Side-chain swaps in a nanobody designed against nuclear transport factor 2

The target is nuclear transport factor 2 from the Acytosteliaceae, a protein whose family is known for carrying Ran into the nucleus. Its site combines nonpolar side chains on strands with adjoining loops and an acidic C-terminal end. All structures and outcomes here are model predictions, and experiments might show different effects on binding.

Target sequence: MSADQISRQFLEHYYNTFDADRKALAPLYTPQSVLTWEGKAIQGKDNIINHVSSLPFQNVKRRLNTLDYQPTSNGLMIMATGDLSIDGGNPMKFTHIFHLVNNAGAFNLMNEFLRLNLE

Starting nanobody sequence: QVQLQESGGGLVQAGGSLRLSCAASGNLGGIRLRGWYRQAPGKEREFVAGISRRRTEYADSVKGRFTISRDNAKNTVYLQMNSLKPEDTAVYYCAALDVGLAKWYWGQGTQVTVSS

Residues are numbered sequentially along each chain, without an antibody numbering scheme. At the start, the binder's CDR3 lies against target Trp37, Glu38, Pro56, Phe57, Ile86, Gly89, Met92 and Leu116. CDR1 touches target Met92 and Leu118, CDR2 meets target Asn117 to Glu119, and framework Tyr37 and Phe47 reach target Asn90. Every swap is in the binder, and each candidate is made from and compared with the baseline, the best design up to that point.

What happens to predicted binding with p.Val99Phe is that it goes down sharply. In CDR3, Val99 packs against target Glu38 and Leu116 while its backbone hydrogen-bonds to target Trp37. With phenylalanine, no reliable bound arrangement emerges, perhaps because the ring is too bulky for this spot.

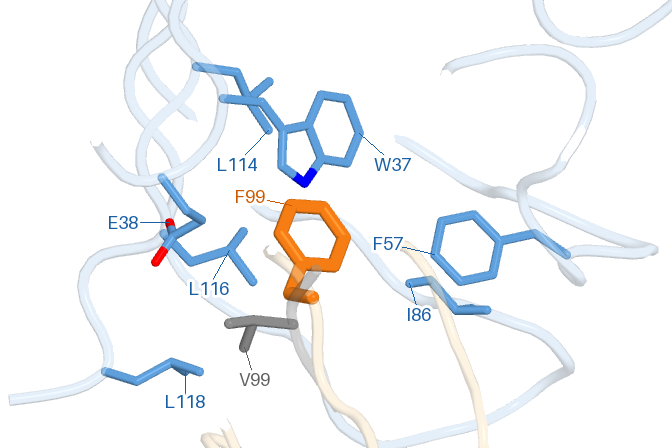
The p.Val99Phe swap near target Trp37, Glu38 and Leu116, with the old side chain gray, the new one orange and target residues blue. Each close-up shows one of several predicted models, with close polar atoms joined by dashes; the text goes by what most predictions agree on, which may be fewer bonds.

What p.Ser52Asn produces is weaker predicted binding. Ser52 in CDR2 rests against target Leu118 and hydrogen-bonds to its backbone. Asparagine only grazes that residue, and the bond between binder Val99 and target Trp37 also disappears. In this setting, the longer amide seems a poor substitute for the short hydroxyl.

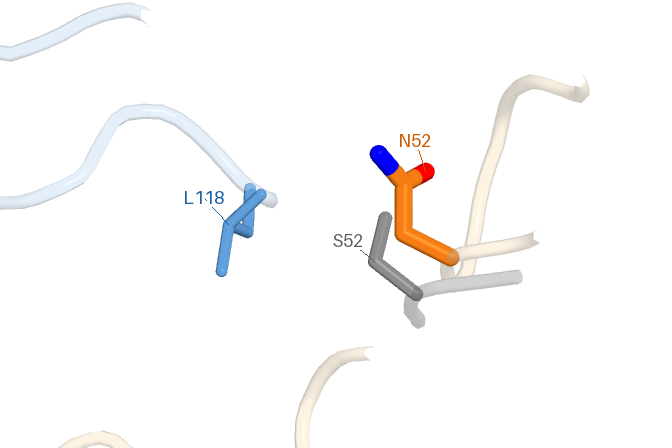
The p.Ser52Asn swap beside target Leu118.

Here p.Lys103Val is examined. Modelled binding is greatly diminished by it. Lys103 in CDR3 lies against target Pro56, whereas the valine candidate cannot be placed on the target with confidence. A short, branched side chain may lack the reach of lysine, although this contact alone hardly explains so large an effect.

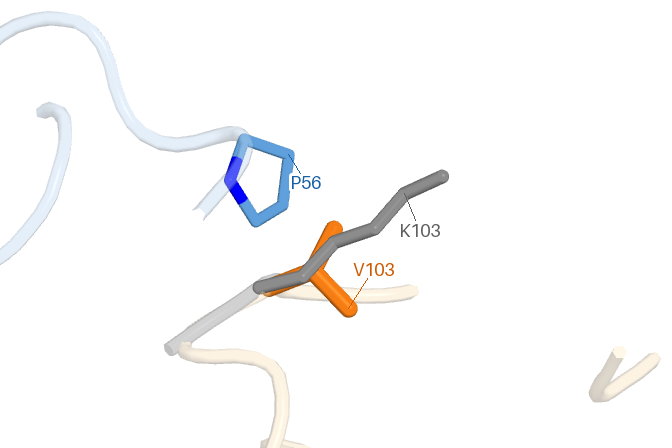
The p.Lys103Val swap beside target Pro56.

With p.Ser52Leu, predicted binding goes down. Leucine still packs against target Leu118 but has no hydroxyl to bond with its backbone, and binder Leu33 loses touch with target Met92. Nonpolar contact apparently does not make up for these losses.

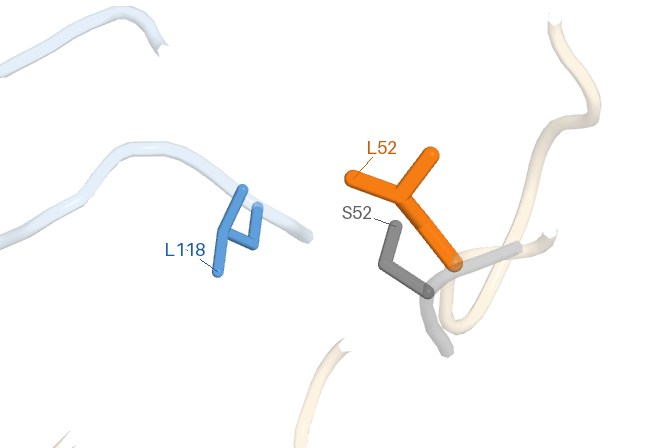
The p.Ser52Leu swap beside target Leu118.

The swap p.Leu97Ile produces much weaker predicted binding. Leu97 in CDR3 packs against target Met92, but its isomer yields no dependable pose. The two are similarly hydrophobic, which suggests a problem of shape, since isoleucine branches right next to the backbone.

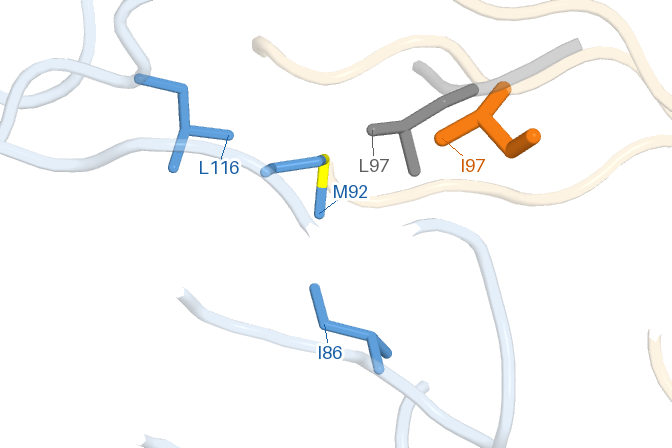
The p.Leu97Ile swap near target Ile86, Met92 and Leu116.

Next p.Glu57Asp is examined. Modelled binding is essentially unaffected by it. Binder Glu57 in CDR2 only brushes target Asn90, and the shorter aspartate has no lasting contact. Binder Arg53 also stops packing against target Glu119, and binder Val99 loses its bond to target Trp37, with no evident cost. The baseline keeps Glu57.

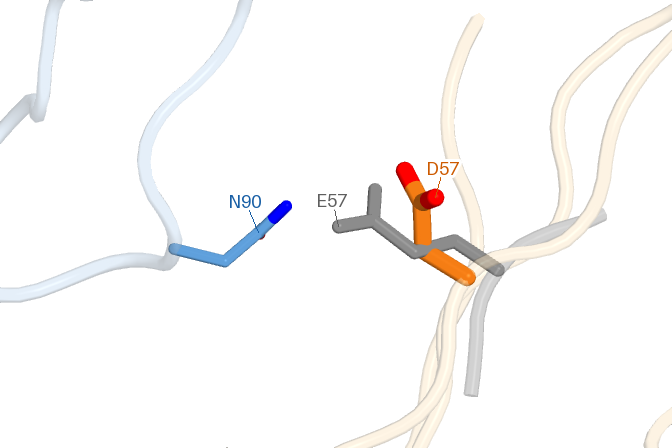
The p.Glu57Asp swap beside target Asn90.

What happens to predicted binding with p.Val99His is that it falls steeply. Valine's contacts with target Trp37, Glu38 and Leu116 give way to an uncertain pose. Histidine is more polar than phenylalanine yet fares similarly, so a rigid ring may be the shared difficulty.

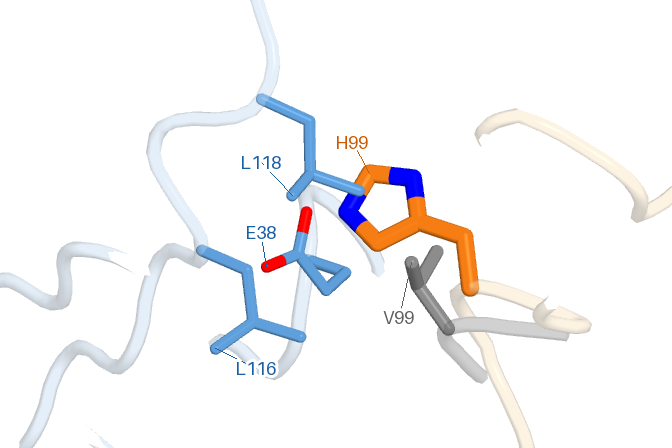
The p.Val99His swap near target Glu38, Leu116 and Leu118.

What p.Leu101Val produces is practically unaltered predicted binding. Both side chains at this CDR3 position merely skim target Leu55 and Pro56, so shortening it probably gives up little. Leu101 stays in the baseline.

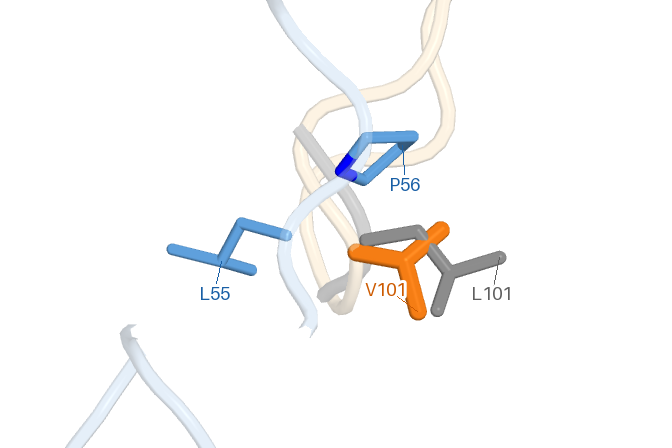
The p.Leu101Val swap near target Leu55 and Pro56.

Here p.Val99Leu/p.Gly100Ser is examined. Modelled binding is strongly diminished by the pair. Both original CDR3 residues hydrogen-bond to target Trp37 through their backbones, and the candidate finds no convincing pose. Leucine may crowd the place where valine meets target Glu38 and Leu116, or serine may disturb the loop, but the effects cannot be separated.

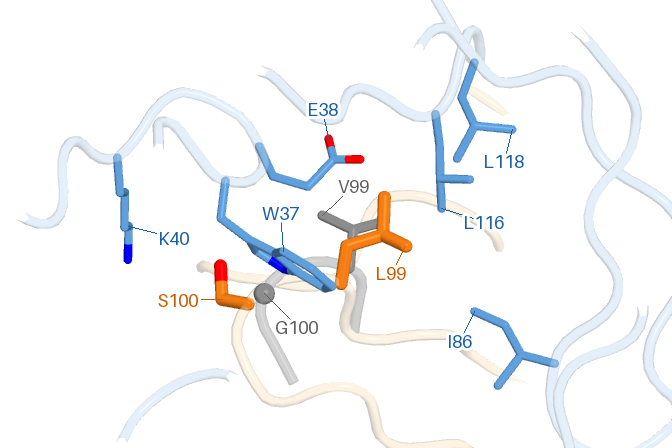
The p.Val99Leu/p.Gly100Ser candidate laid onto the earlier design's pose, near target Trp37, Glu38, Lys40 and Leu116.

With p.Arg32Lys/p.Leu97Phe, predicted binding goes up. Arg32 in CDR1 makes only glancing contact with target Leu118 and Glu119, whereas lysine packs against the first and forms a salt bridge with the second. Phe97 extends leucine's contact with target Met92 to Ile86 and Leu116, plausibly because its broad ring covers more of this nonpolar patch. Binder Tyr37 loses its packing against target Gly89. Either swap could account for the gain, and both enter the baseline.

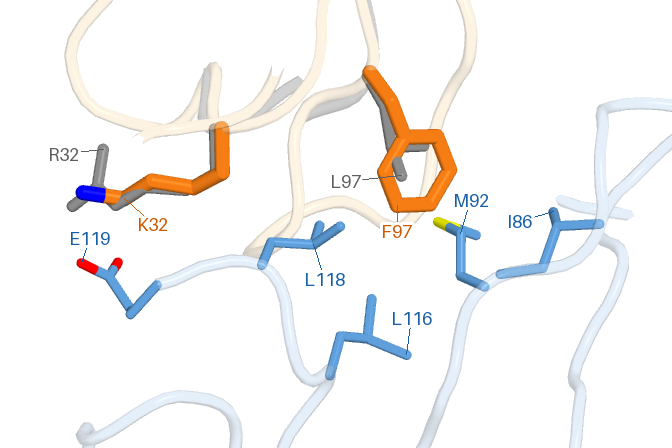
The p.Arg32Lys/p.Leu97Phe swaps near target Ile86, Met92, Leu116, Leu118 and Glu119.

What p.Leu33Val/p.Ser52Asn produces is much the same predicted binding. Shortening CDR1 Leu33 keeps its contact with target Leu118 but gives up Met92, while Asn52 packs against Leu118 as serine does in this baseline. Binder Arg54 replaces Lys32 against target Leu118, and binder Glu57 gains a hydrogen bond to target Asn90. These shifts may offset one another, and the cost of Asn52 appears to depend on its surroundings. Neither swap is retained.

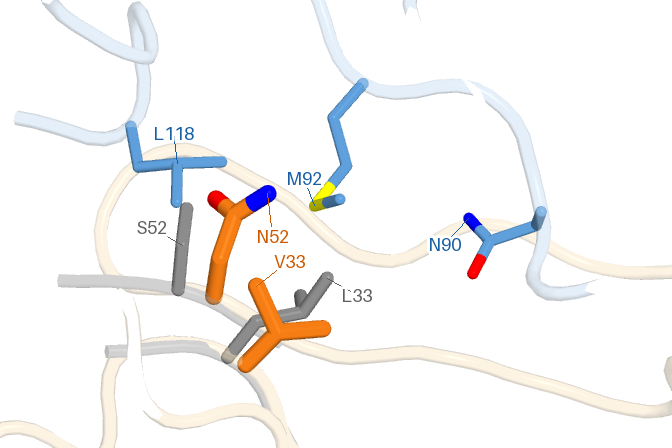
The p.Leu33Val/p.Ser52Asn swaps near target Asn90, Met92 and Leu118.

Now p.Phe97Val/p.Trp104Arg is examined. Modelled binding is severely diminished, and no trustworthy pose remains. The candidate removes the ring covering target Ile86, Met92 and Leu116, along with the CDR3 tryptophan that rests on target Gly89 and hydrogen-bonds to the backbone of Ile86. A small branched residue and a flexible charged one probably replace these flat surfaces poorly, though their shares of the loss are unknown.

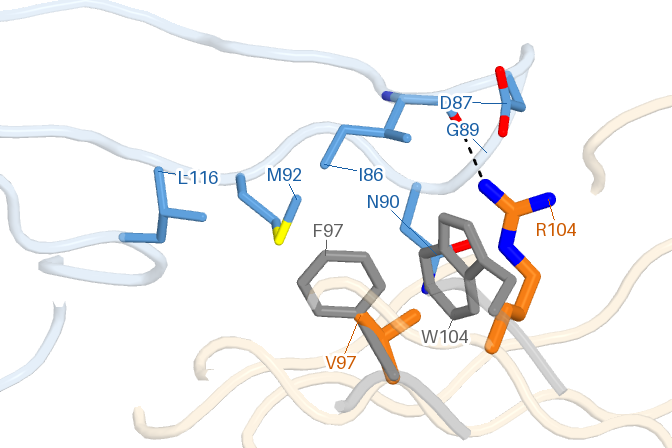
The p.Phe97Val/p.Trp104Arg swaps near target Ile86, Gly89, Met92 and Leu116.

What happens to predicted binding with p.Arg53Lys/p.Val99Gln is that it goes down. Arg53 in CDR2 forms a salt bridge with target Glu119 and a backbone hydrogen bond with target Leu118, while lysine scarcely reaches Glu119. Gln99 packs against target Glu38, Leu116 and Leu118 and hydrogen-bonds to Glu38 and the Leu116 backbone, but lacks valine's bond to Trp37. Binder Phe97 gains contact with target Leu118 as binder Lys32 and Ser52 lose it, and binder Arg54 leaves target Glu119. Flexible glutamine can evidently be accommodated, but neither swap can be singled out for the decline.

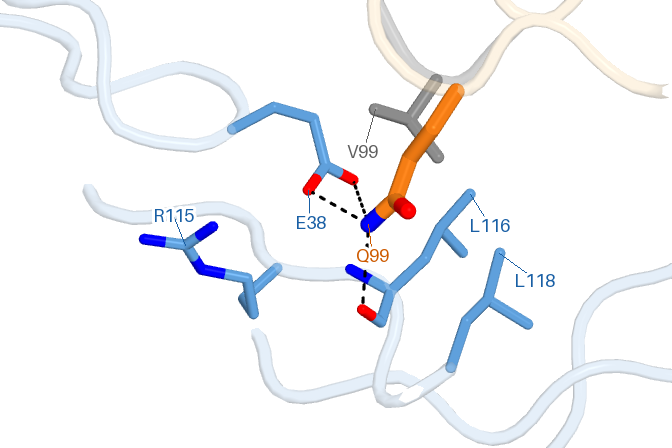
The p.Val99Gln swap near target Glu38, Arg115, Leu116 and Leu118.

What p.Ala102Leu produces is tighter predicted binding. Ala102 in CDR3 touches only target Phe57, whereas leucine also reaches target Trp37 and Ile86, presumably filling hydrophobic space that a methyl group leaves empty. Binder Glu57 also gains a hydrogen bond to target Asn90. Leu102 joins the baseline.

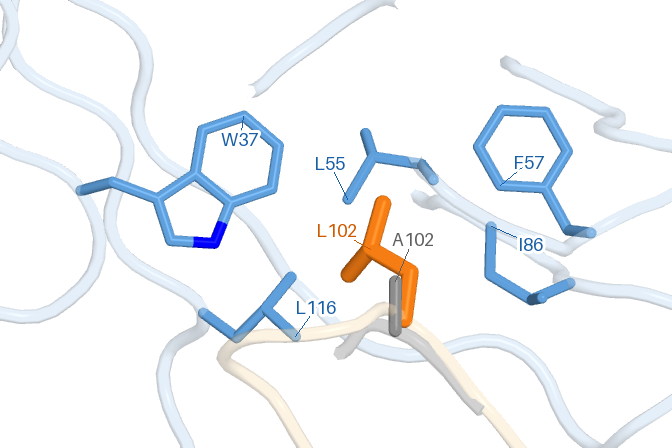
The p.Ala102Leu swap near target Trp37, Phe57 and Ile86.

Here the reversion p.Phe97Leu is examined. Modelled binding is diminished by it. Leucine keeps target Met92 but lets go of Ile86 and Leu116, and binder Lys32 and Arg53 lose their packing and backbone bond, respectively, with target Leu118. Because Lys32 is still present, this comparison shows that the ring makes a contribution of its own, and Phe97 stays.

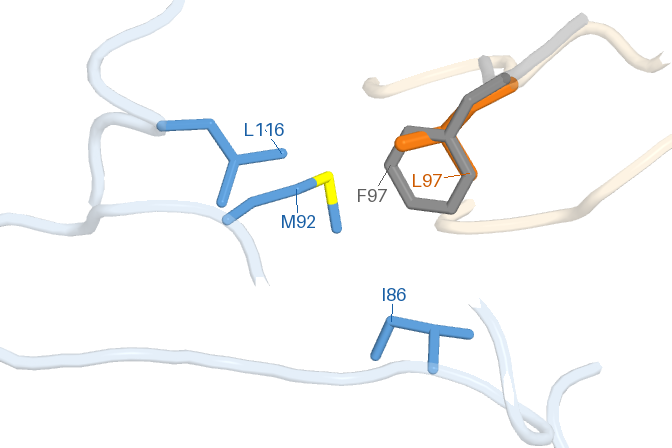
The p.Phe97Leu swap near target Ile86, Met92 and Leu116.

With p.Arg53Val, predicted binding stays put. Valine gives up the salt bridge with target Glu119 but still packs against that residue, keeps the backbone bond to target Leu118 and adds packing there. The charge pair therefore seems dispensable when these other contacts hold. The baseline retains Arg53.

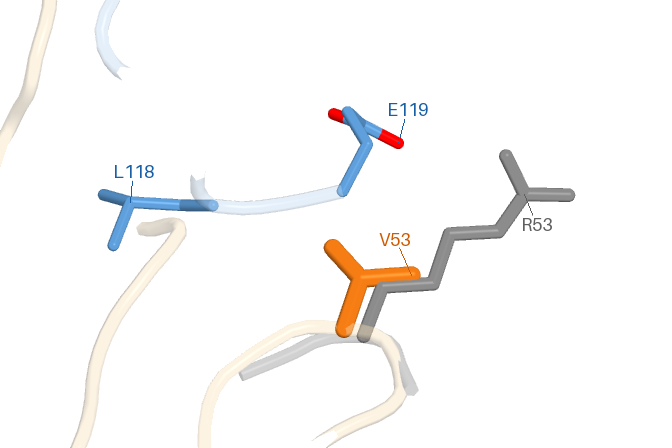
The p.Arg53Val swap near target Leu118 and Glu119.

What p.Leu101Ile/p.Leu102Pro produces is far weaker predicted binding. Leu101 only skims target Leu55 and Pro56, while Leu102 packs against target Trp37, Phe57 and Ile86, and the candidate has no well-defined pose. Proline is the likelier cause, since it shortens the side chain and constrains the backbone, and position 101 has already tolerated valine. Neither swap is tested alone, however.

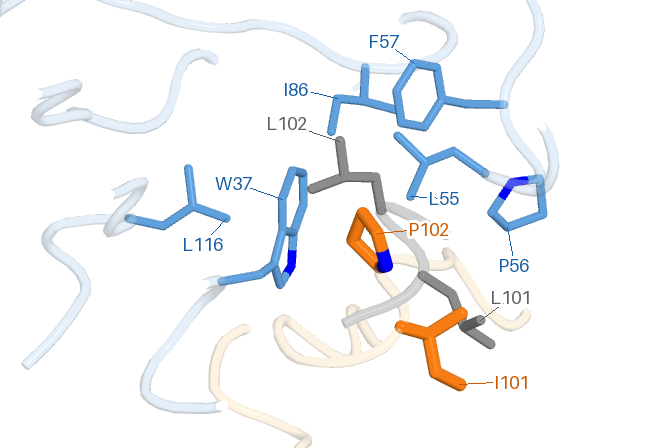
The p.Leu101Ile/p.Leu102Pro swaps near target Trp37, Leu55, Pro56, Phe57 and Ile86.

Here p.Gly100Met is examined. Modelled binding is greatly enhanced by it. Gly100 offers only a backbone hydrogen bond to target Trp37. Methionine trades that bond for packing against target Trp37 and Lys40, its flexible nonpolar chain likely suiting both the indole ring and the hydrocarbon stem of lysine. Met100 enters the baseline.

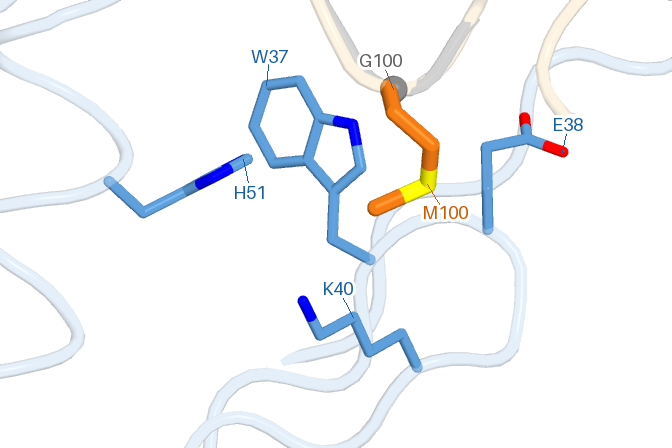
The p.Gly100Met swap near target Trp37, Glu38, Lys40 and His51.

The best design overall is p.Arg32Lys/p.Leu97Phe/p.Gly100Met/p.Ala102Leu. It is predicted to bind far better than the starting nanobody, and its interface is modelled with confidence.

Final nanobody sequence: QVQLQESGGGLVQAGGSLRLSCAASGNLGGIKLRGWYRQAPGKEREFVAGISRRRTEYADSVKGRFTISRDNAKNTVYLQMNSLKPEDTAVYYCAAFDVMLLKWYWGQGTQVTVSS

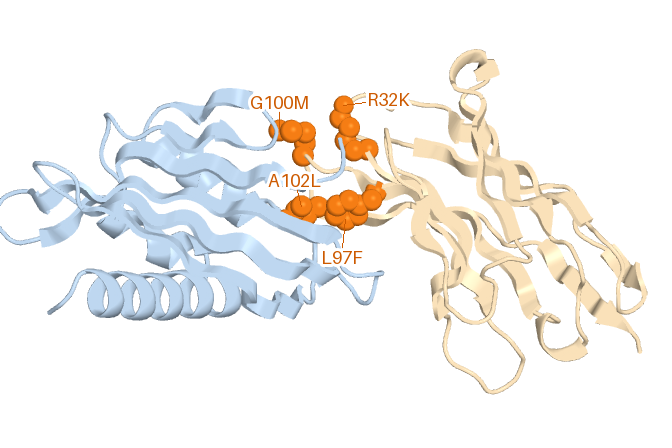
The final complex, with the target pale blue, the binder pale orange and side chains that differ from the start shown as orange spheres.

Against this target, the predictions favor a CDR3 that covers nonpolar surface with well-fitted side chains. Binder position 97 does best with an aromatic ring against target Ile86 and Met92, position 100 with methionine against Trp37 and Lys40, and position 102 with leucine among Trp37, Phe57 and Ile86. Compact Val99 is preferred beside target Glu38 and Leu116, with Lys103 kept against Pro56 and Trp104 against Ile86 and Gly89.

Around target Leu118 and Glu119, the predictions support a small hydroxyl at binder position 52 and a preserved backbone bond from position 53, where arginine and valine serve about equally. Lys32 accompanies a gain, though its own share is unresolved, and positions 57 and 101 accept the conservative single swaps tried. The changes to avoid are rings at 99, valine at 103, leucine at 52 and isoleucine at 97. Asparagine at 52 depends on context, while valine at 97, proline at 102 and arginine at 104 are suspect on the evidence of paired swaps only.